Side-chain replacements in a nanobody against a putative bacterial restriction endonuclease domain

The starting design was a nanobody (VHH) modelled against a bacterial protein containing a putative restriction endonuclease domain. All structures were computed, and each outcome reflects a predicted interface rather than a measured affinity.

Target: MRPDWVCEVLSPSTARNHRVKKMRVYQRCGVPHYWIVDPEDQTLTVHRWTSEGYLLVLAAERGERVRAEPFGEVELEMDALFGDEAT

Starting design: EVQLVESGGGLVQAGGFLRLSCELRGSRLPVAIMAWFRQAPGKEREFVAGMADEPRYAEFVKGRFTISRDNAKSTVYLQMSSLKPEDTAIYFCARVTNYEYITEVSAMNYWGRGTQVTVSS

Structure prediction before any mutation:
């Protein structure tokens, strides 16, 4: 029942105020990989589960090319994630 | 437009204290992975301390420096104590995308201009 990976895409109504609470829920459930995508700010943060809490392992913004766990074999272009209109 | 602005450097006597600051400007990251490096004249730039969720230190620090963060100000700090003449260097703030490479000069996306720390005997 637990997903191996969760990607939360923020919305204006739930953005920063609810992030900590959702992270705690996923931590308790043991979700190994937790992504937070902010389309407004065009950022990605990647968190790795540990028994002591999520560890921030990647923080990326527009213009970057990244390899983000659990999909390390794939290069993600941040501009493509948010469209070519990132500027 | 991403900029790292260091401050707090200066001249201090051996055994003294300094607090360096680095403000991240032009980034919308809610939390950035940032590090301090230093470079003495004629030497290679070397890792000093890094910060994501938890601090990481080079071995030569040996508890003398403390890195901390204020997310509301998008600023990291390096509290330096028990300073020695060999700590004399330009201290650079840097930002990296992947925490795994926080100690690697070549992995840094952005560098500040640096702030001079001079420790007299």
């Amino acid at each position: 029942m637990r997903p191996d990976w969760v990607c939360e895409v923020l919305s204006p109504s739930t953005a920063r105020n609810h992030r900590v609470k959702k992270m705690r829920v996923y931590q308790r459930c043991g979700v190994p990989h937790y992504w937070i995508v902010d389309p407004e700010d065009q950022t990605l943060t990647v968190h790795r589960w540990t028994s002591e809490g999520y560890l921030l392992v990647l923080a990326a913004e527009r213009g970057e090319r990244v390899r983000a766990e659990p999909f390390g074999e794939v290069e993600l272009e941040m501009d493509a994630l948010f469209g070519d209109e990132a500027t | 437009e991403v900029q790292l602005v260091e401050s707090g450097g200066g001249l201090v006597q051996a055994g003294g204290f300094l607090r360096l600051s680095c403000e991240l400007r032009g980034s919308r990251l809610p939390v950035a992975i940032m590090a301090w490096f230093r470079q003495a004249p004629g030497k290679e730039r070397e890792f000093v301390a890094g910060m994501a969720d938890e601090p990481r230190y080079a071995e030569f620090v040996k508890g003398r420096f403390t890195i901390s963060r204020d997310n509301a100000k998008s600023t990291v700090y390096l509290q330096m104590s028990s300073l020695k003449p060999e700590d004399t260097a330009i201290y650079f703030c840097a930002r990296v995308t992947n925490y795994e490479y926080i100690t690697e000069v070549s992995a840094m996306n952005y560098w500040g201009r640096g702030t001079q720390v001079t420790v007299s005997s």

Numbering is sequential along each chain rather than by antibody convention, and residues are the nanobody's unless marked as the target's.

The starting design lay along a target strand, with CDR3 residues Thr97 and Tyr99 forming backbone hydrogen bonds to target Ala59 and Val57. Arg95 made salt bridges with target Glu61 and Glu64. In CDR1, Ile33 covered target Leu56, Leu58 and Ala59, while Arg28 paired with target Asp41. Each variant was built on, and compared with, the best design so far, called the working design.

1. With Leu29→Tyr, Asp53→Ile and Arg95→Lys, predicted affinity fell sharply. Leu29 had rested against target Thr43 and Ala59 to Glu61, Asp53 had hydrogen-bonded to the backbone of target Leu56, and Arg95 had bridged two glutamates. The variant could not be placed reliably, so the responsible replacement was unclear.

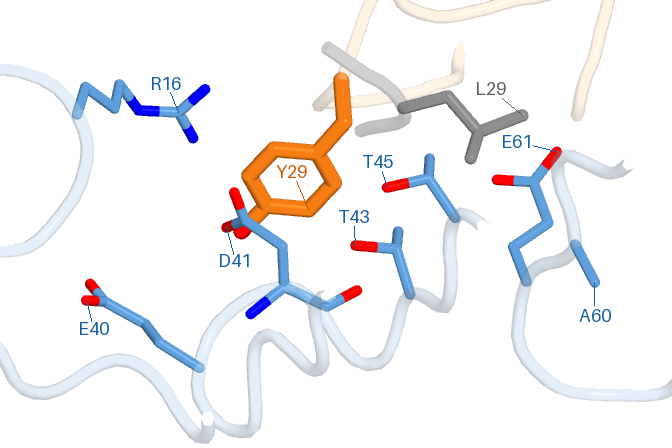
Leu29→Tyr overlaid on the earlier pose near target Thr43, Ala60 and Glu61, with the old side chain gray, the new one orange and target residues blue. Each close-up shows one of several predicted models, with close polar atoms joined by dashes; a bond that most other predictions lack is treated as absent in the text.

2. Val31→Ile, Ile33→Gln and Thr97→Leu were strongly disfavored by the calculation and left the binding position uncertain. All three original residues had touched target Leu56 or Leu58. Polar glutamine may have suited that hydrophobic surface poorly, although its effect was not isolated.

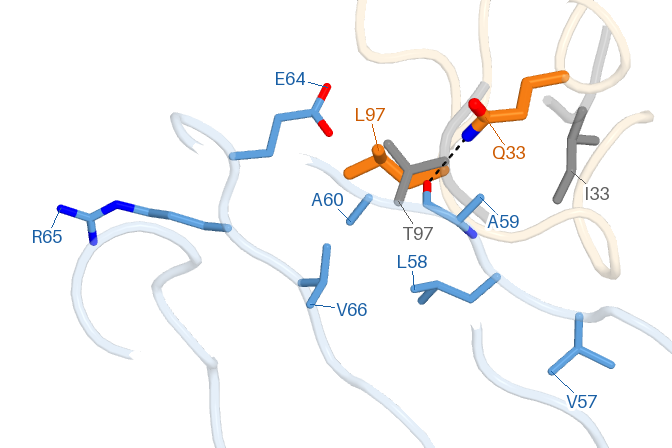
Thr97→Leu and Ile33→Gln beside target Leu58, Ala59 and Glu64.

3. Thr97→Met left predicted affinity about the same and was not kept. Methionine preserved the backbone bond to target Ala59 and reached target Val66, but lacked threonine's hydrogen bond to target Glu64. Asn109 bonded to that glutamate instead, perhaps compensating, while Arg95 lost its salt bridge to target Glu61.

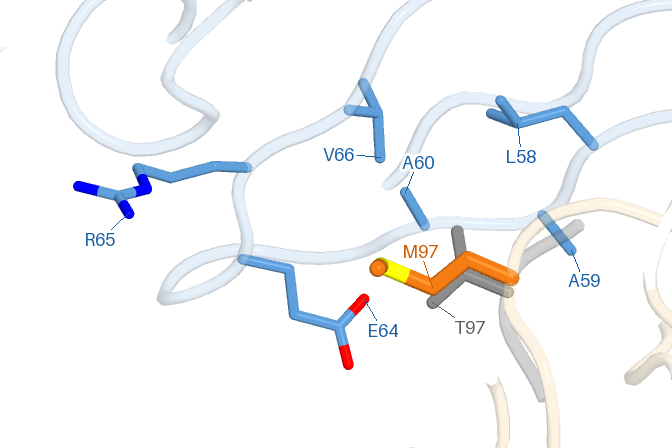
Thr97→Met near target Ala59, Glu64 and Val66.

4. Predicted affinity decreased with Arg28→Val, Arg95→Lys and Tyr99→Phe. Valine gave up the salt bridge to target Asp41, and lysine kept both glutamate pairings but lost the hydrogen bond to the backbone of target Ala59. Phe99 behaved like tyrosine. The lost polar contacts, which included that of Thr97 with target Glu64, plausibly contributed.

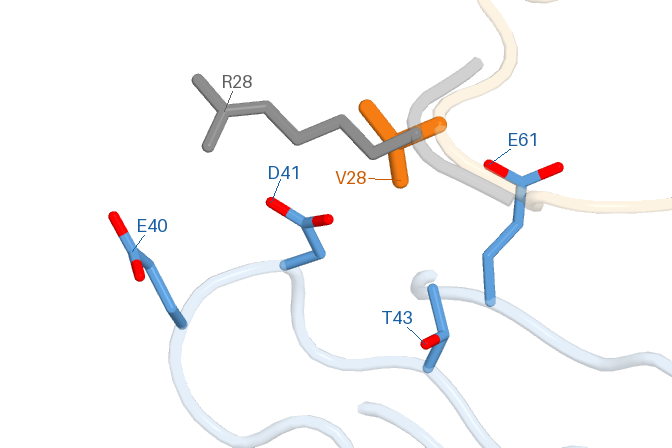
Arg28→Val near target Asp41 and Glu61.

5. The variant carrying Asp53→Val, Thr97→Phe and Asn109→Lys was predicted to bind worse. The new side chains at 53 and 97 could not reproduce the hydrogen bonds to target Leu56 and Glu64, and Lys109 found no lasting partner. New packing of Phe97 against target Val66 apparently did not make up the difference.

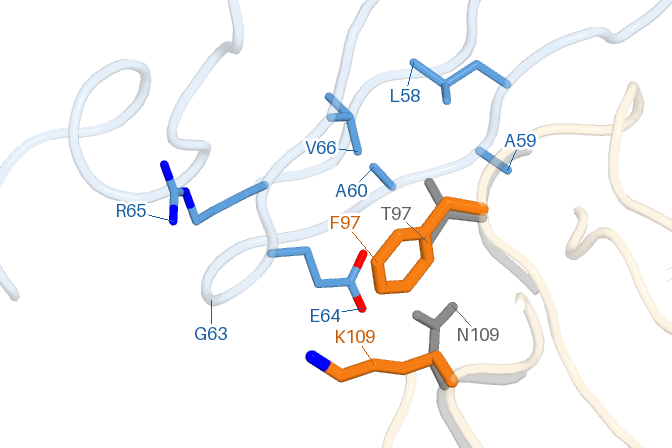
Thr97→Phe and Asn109→Lys near target Glu64 and Val66.

6. Thr97→Ile with Tyr99→Gly produced no clear change in predicted affinity and was set aside. Glycine lost the packing against target Val57, while isoleucine added contact with target Val66. Both backbone hydrogen bonds survived, suggesting that strand pairing mattered more here than either side chain.

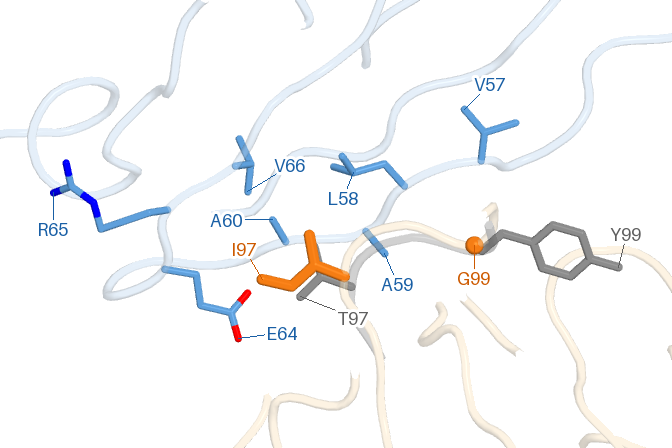
Thr97→Ile and Tyr99→Gly along target Val57, Leu58 and Ala59.

7. After Arg95→Asp and Asn98→Gly, predicted affinity dropped steeply, and no dependable pose emerged. Asn98 had only grazed the target, whereas Arg95 had paired with target Glu61 and Glu64. Repulsion from aspartate was the likelier cause, though glycine may also have loosened the loop.

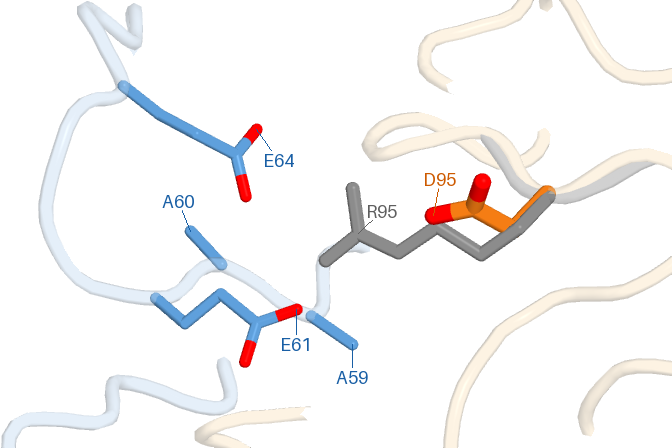
Arg95→Asp overlaid on the earlier pose beside target Glu61 and Glu64.

8. Ile33→Arg and Asn109→Leu were predicted to bind far worse, again without a trustworthy pose. Asn109 had been peripheral, but Ile33 had covered target Leu56, Leu58 and Ala59, where a long, charged side chain would probably be hard to bury.

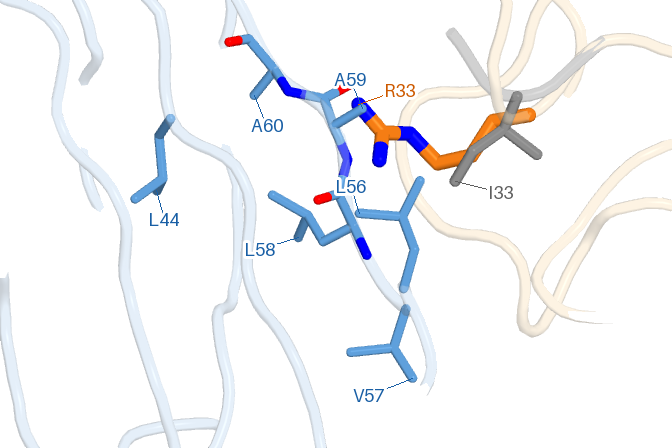
Ile33→Arg overlaid on the earlier pose near target Leu56, Leu58 and Ala59.

9. Predicted affinity rose with Glu54→Gln and Asn109→Lys, and this variant became the working design. Lys109 lay against target Glu64, which asparagine had scarcely reached, while position 54 made no persistent contact before or after. Both replacements made the nanobody more positive, which may have suited this acidic region. Lys109 had also appeared in the disfavored variant 5, so it did not guarantee a gain.

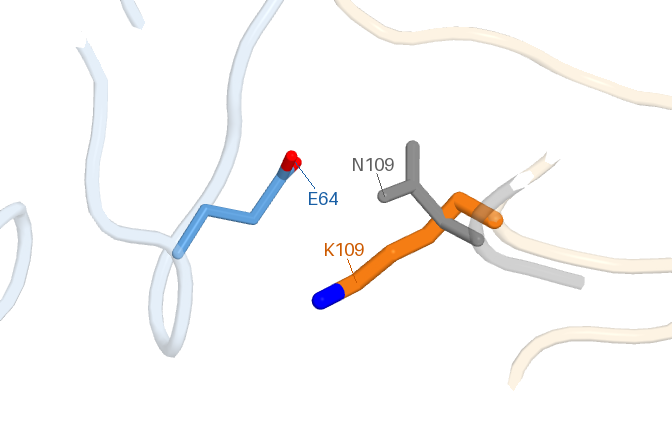
Asn109→Lys beside target Glu64.

10. Asp53→Tyr alone increased predicted affinity and was carried forward. Aspartate had touched target Leu55 and Leu56 and bonded to the latter's backbone. Tyrosine gave up that bond but stayed against target Leu56 and reached target His47, adding packing and a hydrogen bond. Its larger, mostly nonpolar side chain probably covered this surface better.

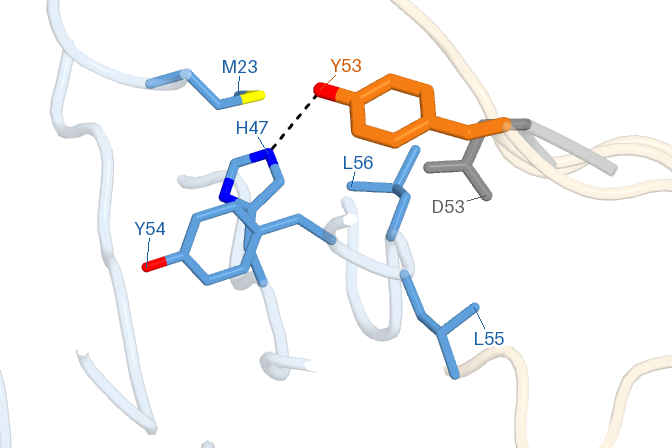
Asp53→Tyr near target His47 and Leu56.

11. Tyr53→Arg was disfavored by the calculation. Arginine still touched target Leu56 and bonded to the backbone of target Tyr54, but lost all contact with target His47. Length and hydrogen bonding alone therefore seemed insufficient here.

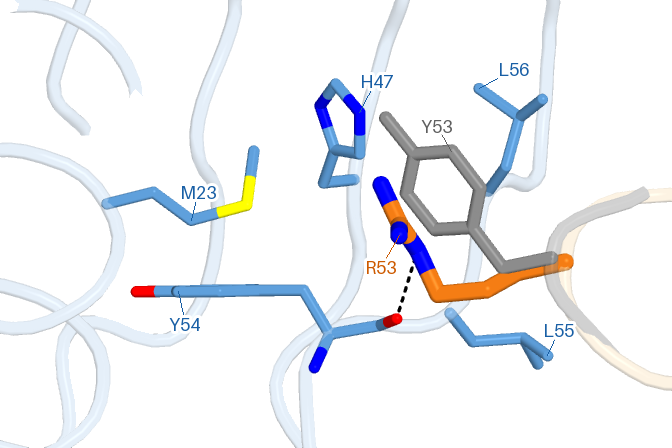
Tyr53→Arg among target His47, Tyr54 and Leu56.

12. Pro30→Glu, Val31→Asn and Tyr110→Gly were favored by the calculation and entered the working design. The pose shifted. Where proline had made only marginal contact, Glu30 formed a salt bridge with target Arg16 and a backbone hydrogen bond to target Arg19. Val31 had touched target Leu56, whereas Asn31 hydrogen-bonded to target Arg19, Asp38, Asp41 and Thr43, as suits an amide that both donates and accepts. Arg28 moved its salt bridge from target Asp41 to Asp38, and position 110 remained off the interface. The new polar network probably drove the gain.

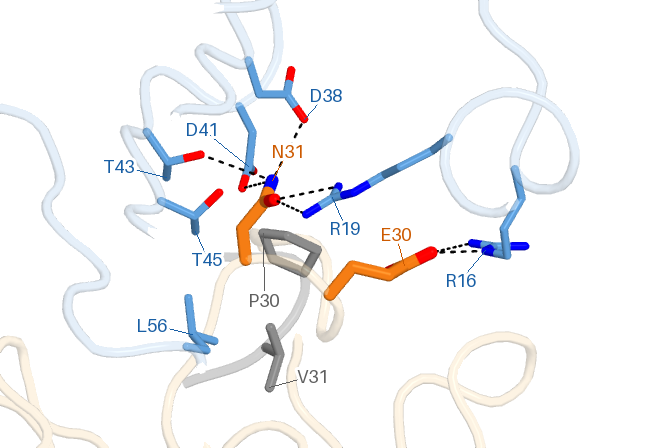
Val31→Asn and Pro30→Glu among target Arg16, Arg19, Asp38, Asp41 and Thr43.

13. Ala52→Val, Gln54→Glu and Lys109→Arg lowered predicted affinity. Arginine reproduced the contacts that lysine now made with target Ala59, Glu61 and Glu64, so the cause probably lay in CDR2. There, Val52 lost alanine's packing on target Leu56, Glu54 brought negative charge near target Glu52, and Tyr53 left target Met23 and His47.

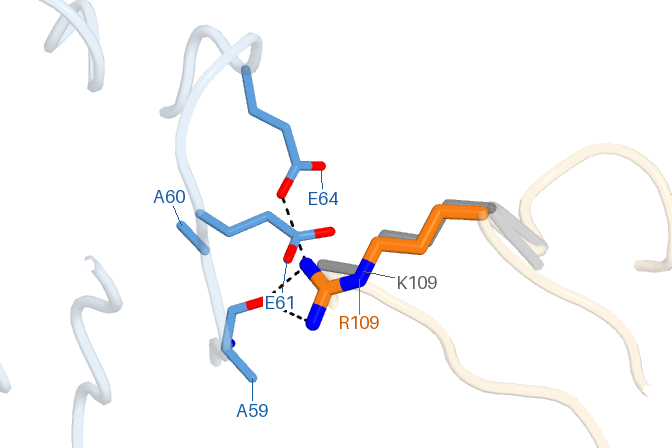
Lys109→Arg near target Ala59, Glu61 and Glu64.

14. Predicted affinity was essentially unchanged by Tyr99→Phe, and tyrosine was retained. Phenylalanine lost contact with target Leu55 but kept the packing and backbone bond with target Val57, suggesting that the hydroxyl contributed little.

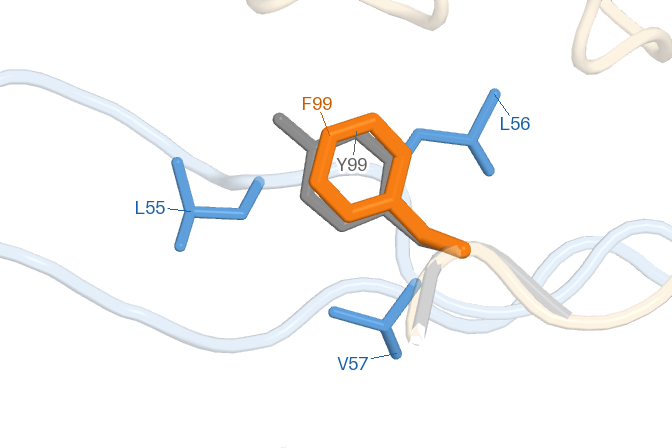
Tyr99→Phe beside target Leu55 and Val57.

15. Gly26→Asn, Tyr53→Met and Val96→Ile were predicted to bind about as well as the working design and were not adopted. Positions 26 and 96 stayed at the fringe. Methionine lost target His47 but lay against target Met23, Tyr54, Leu55 and Leu56, so broad nonpolar contact may have substituted for tyrosine's hydrogen bond.

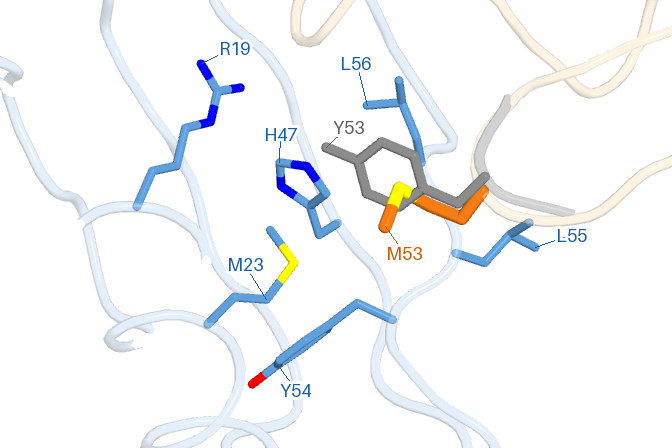
Tyr53→Met among target Met23, His47, Tyr54, Leu55 and Leu56.

16. With Asn31→Ile, Tyr53→Asp and Gln54→Glu, predicted affinity fell. Isoleucine kept the packing on target Thr43 and Thr45 but none of asparagine's hydrogen bonds. Asp53 no longer reached target Met23 or His47, and Glu54 again approached target Glu52. Any of these could have contributed.

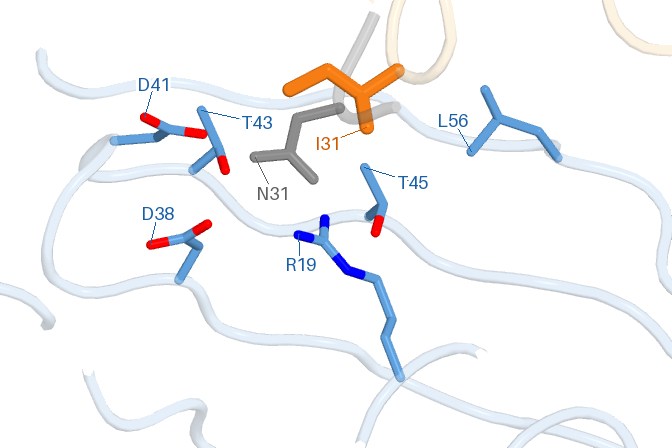
Asn31→Ile near target Arg19, Asp38, Asp41, Thr43 and Thr45.

The best design overall was variant 12, combining Pro30→Glu, Val31→Asn, Asp53→Tyr, Glu54→Gln, Asn109→Lys and Tyr110→Gly. It was predicted to bind far better than the starting design, with a confidently modelled interface.

Final design: EVQLVESGGGLVQAGGFLRLSCELRGSRLENAIMAWFRQAPGKEREFVAGMAYQPRYAEFVKGRFTISRDNAKSTVYLQMSSLKPEDTAIYFCARVTNYEYITEVSAMKGWGRGTQVTVSS

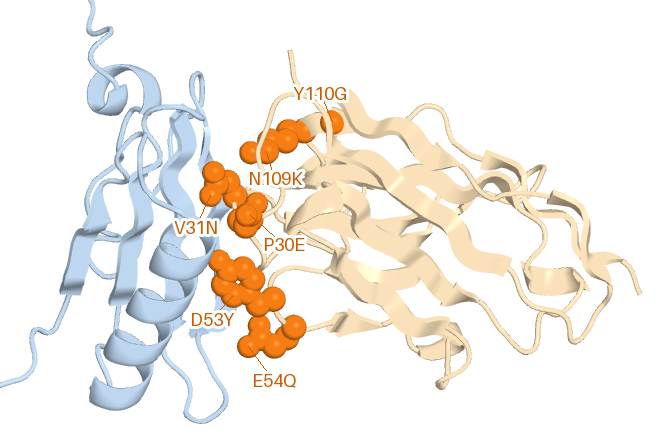
The final complex, with the target pale blue, the nanobody pale orange and side chains that differ from the start as orange spheres.

The predictions favored a binder that paired its backbone at 97 and 99 with target Val57 and Ala59, where several side chains were tolerated, and kept hydrophobic Ile33 over target Leu56 and Leu58. Position 53 suited a large, uncharged residue such as tyrosine or methionine, next to a small Ala52. Positive residues at 95 and 109 complemented target Glu61 and Glu64, while Arg28, Glu30 and Asn31 matched the charged and polar patch around target Arg16, Arg19, Asp38 and Asp41. Charge at 53 was disfavored directly. On evidence from combined replacements, the predictions also argued against polar or charged residues at 33, acidic residues at 54 or 95, and a nonpolar residue in place of Asn31.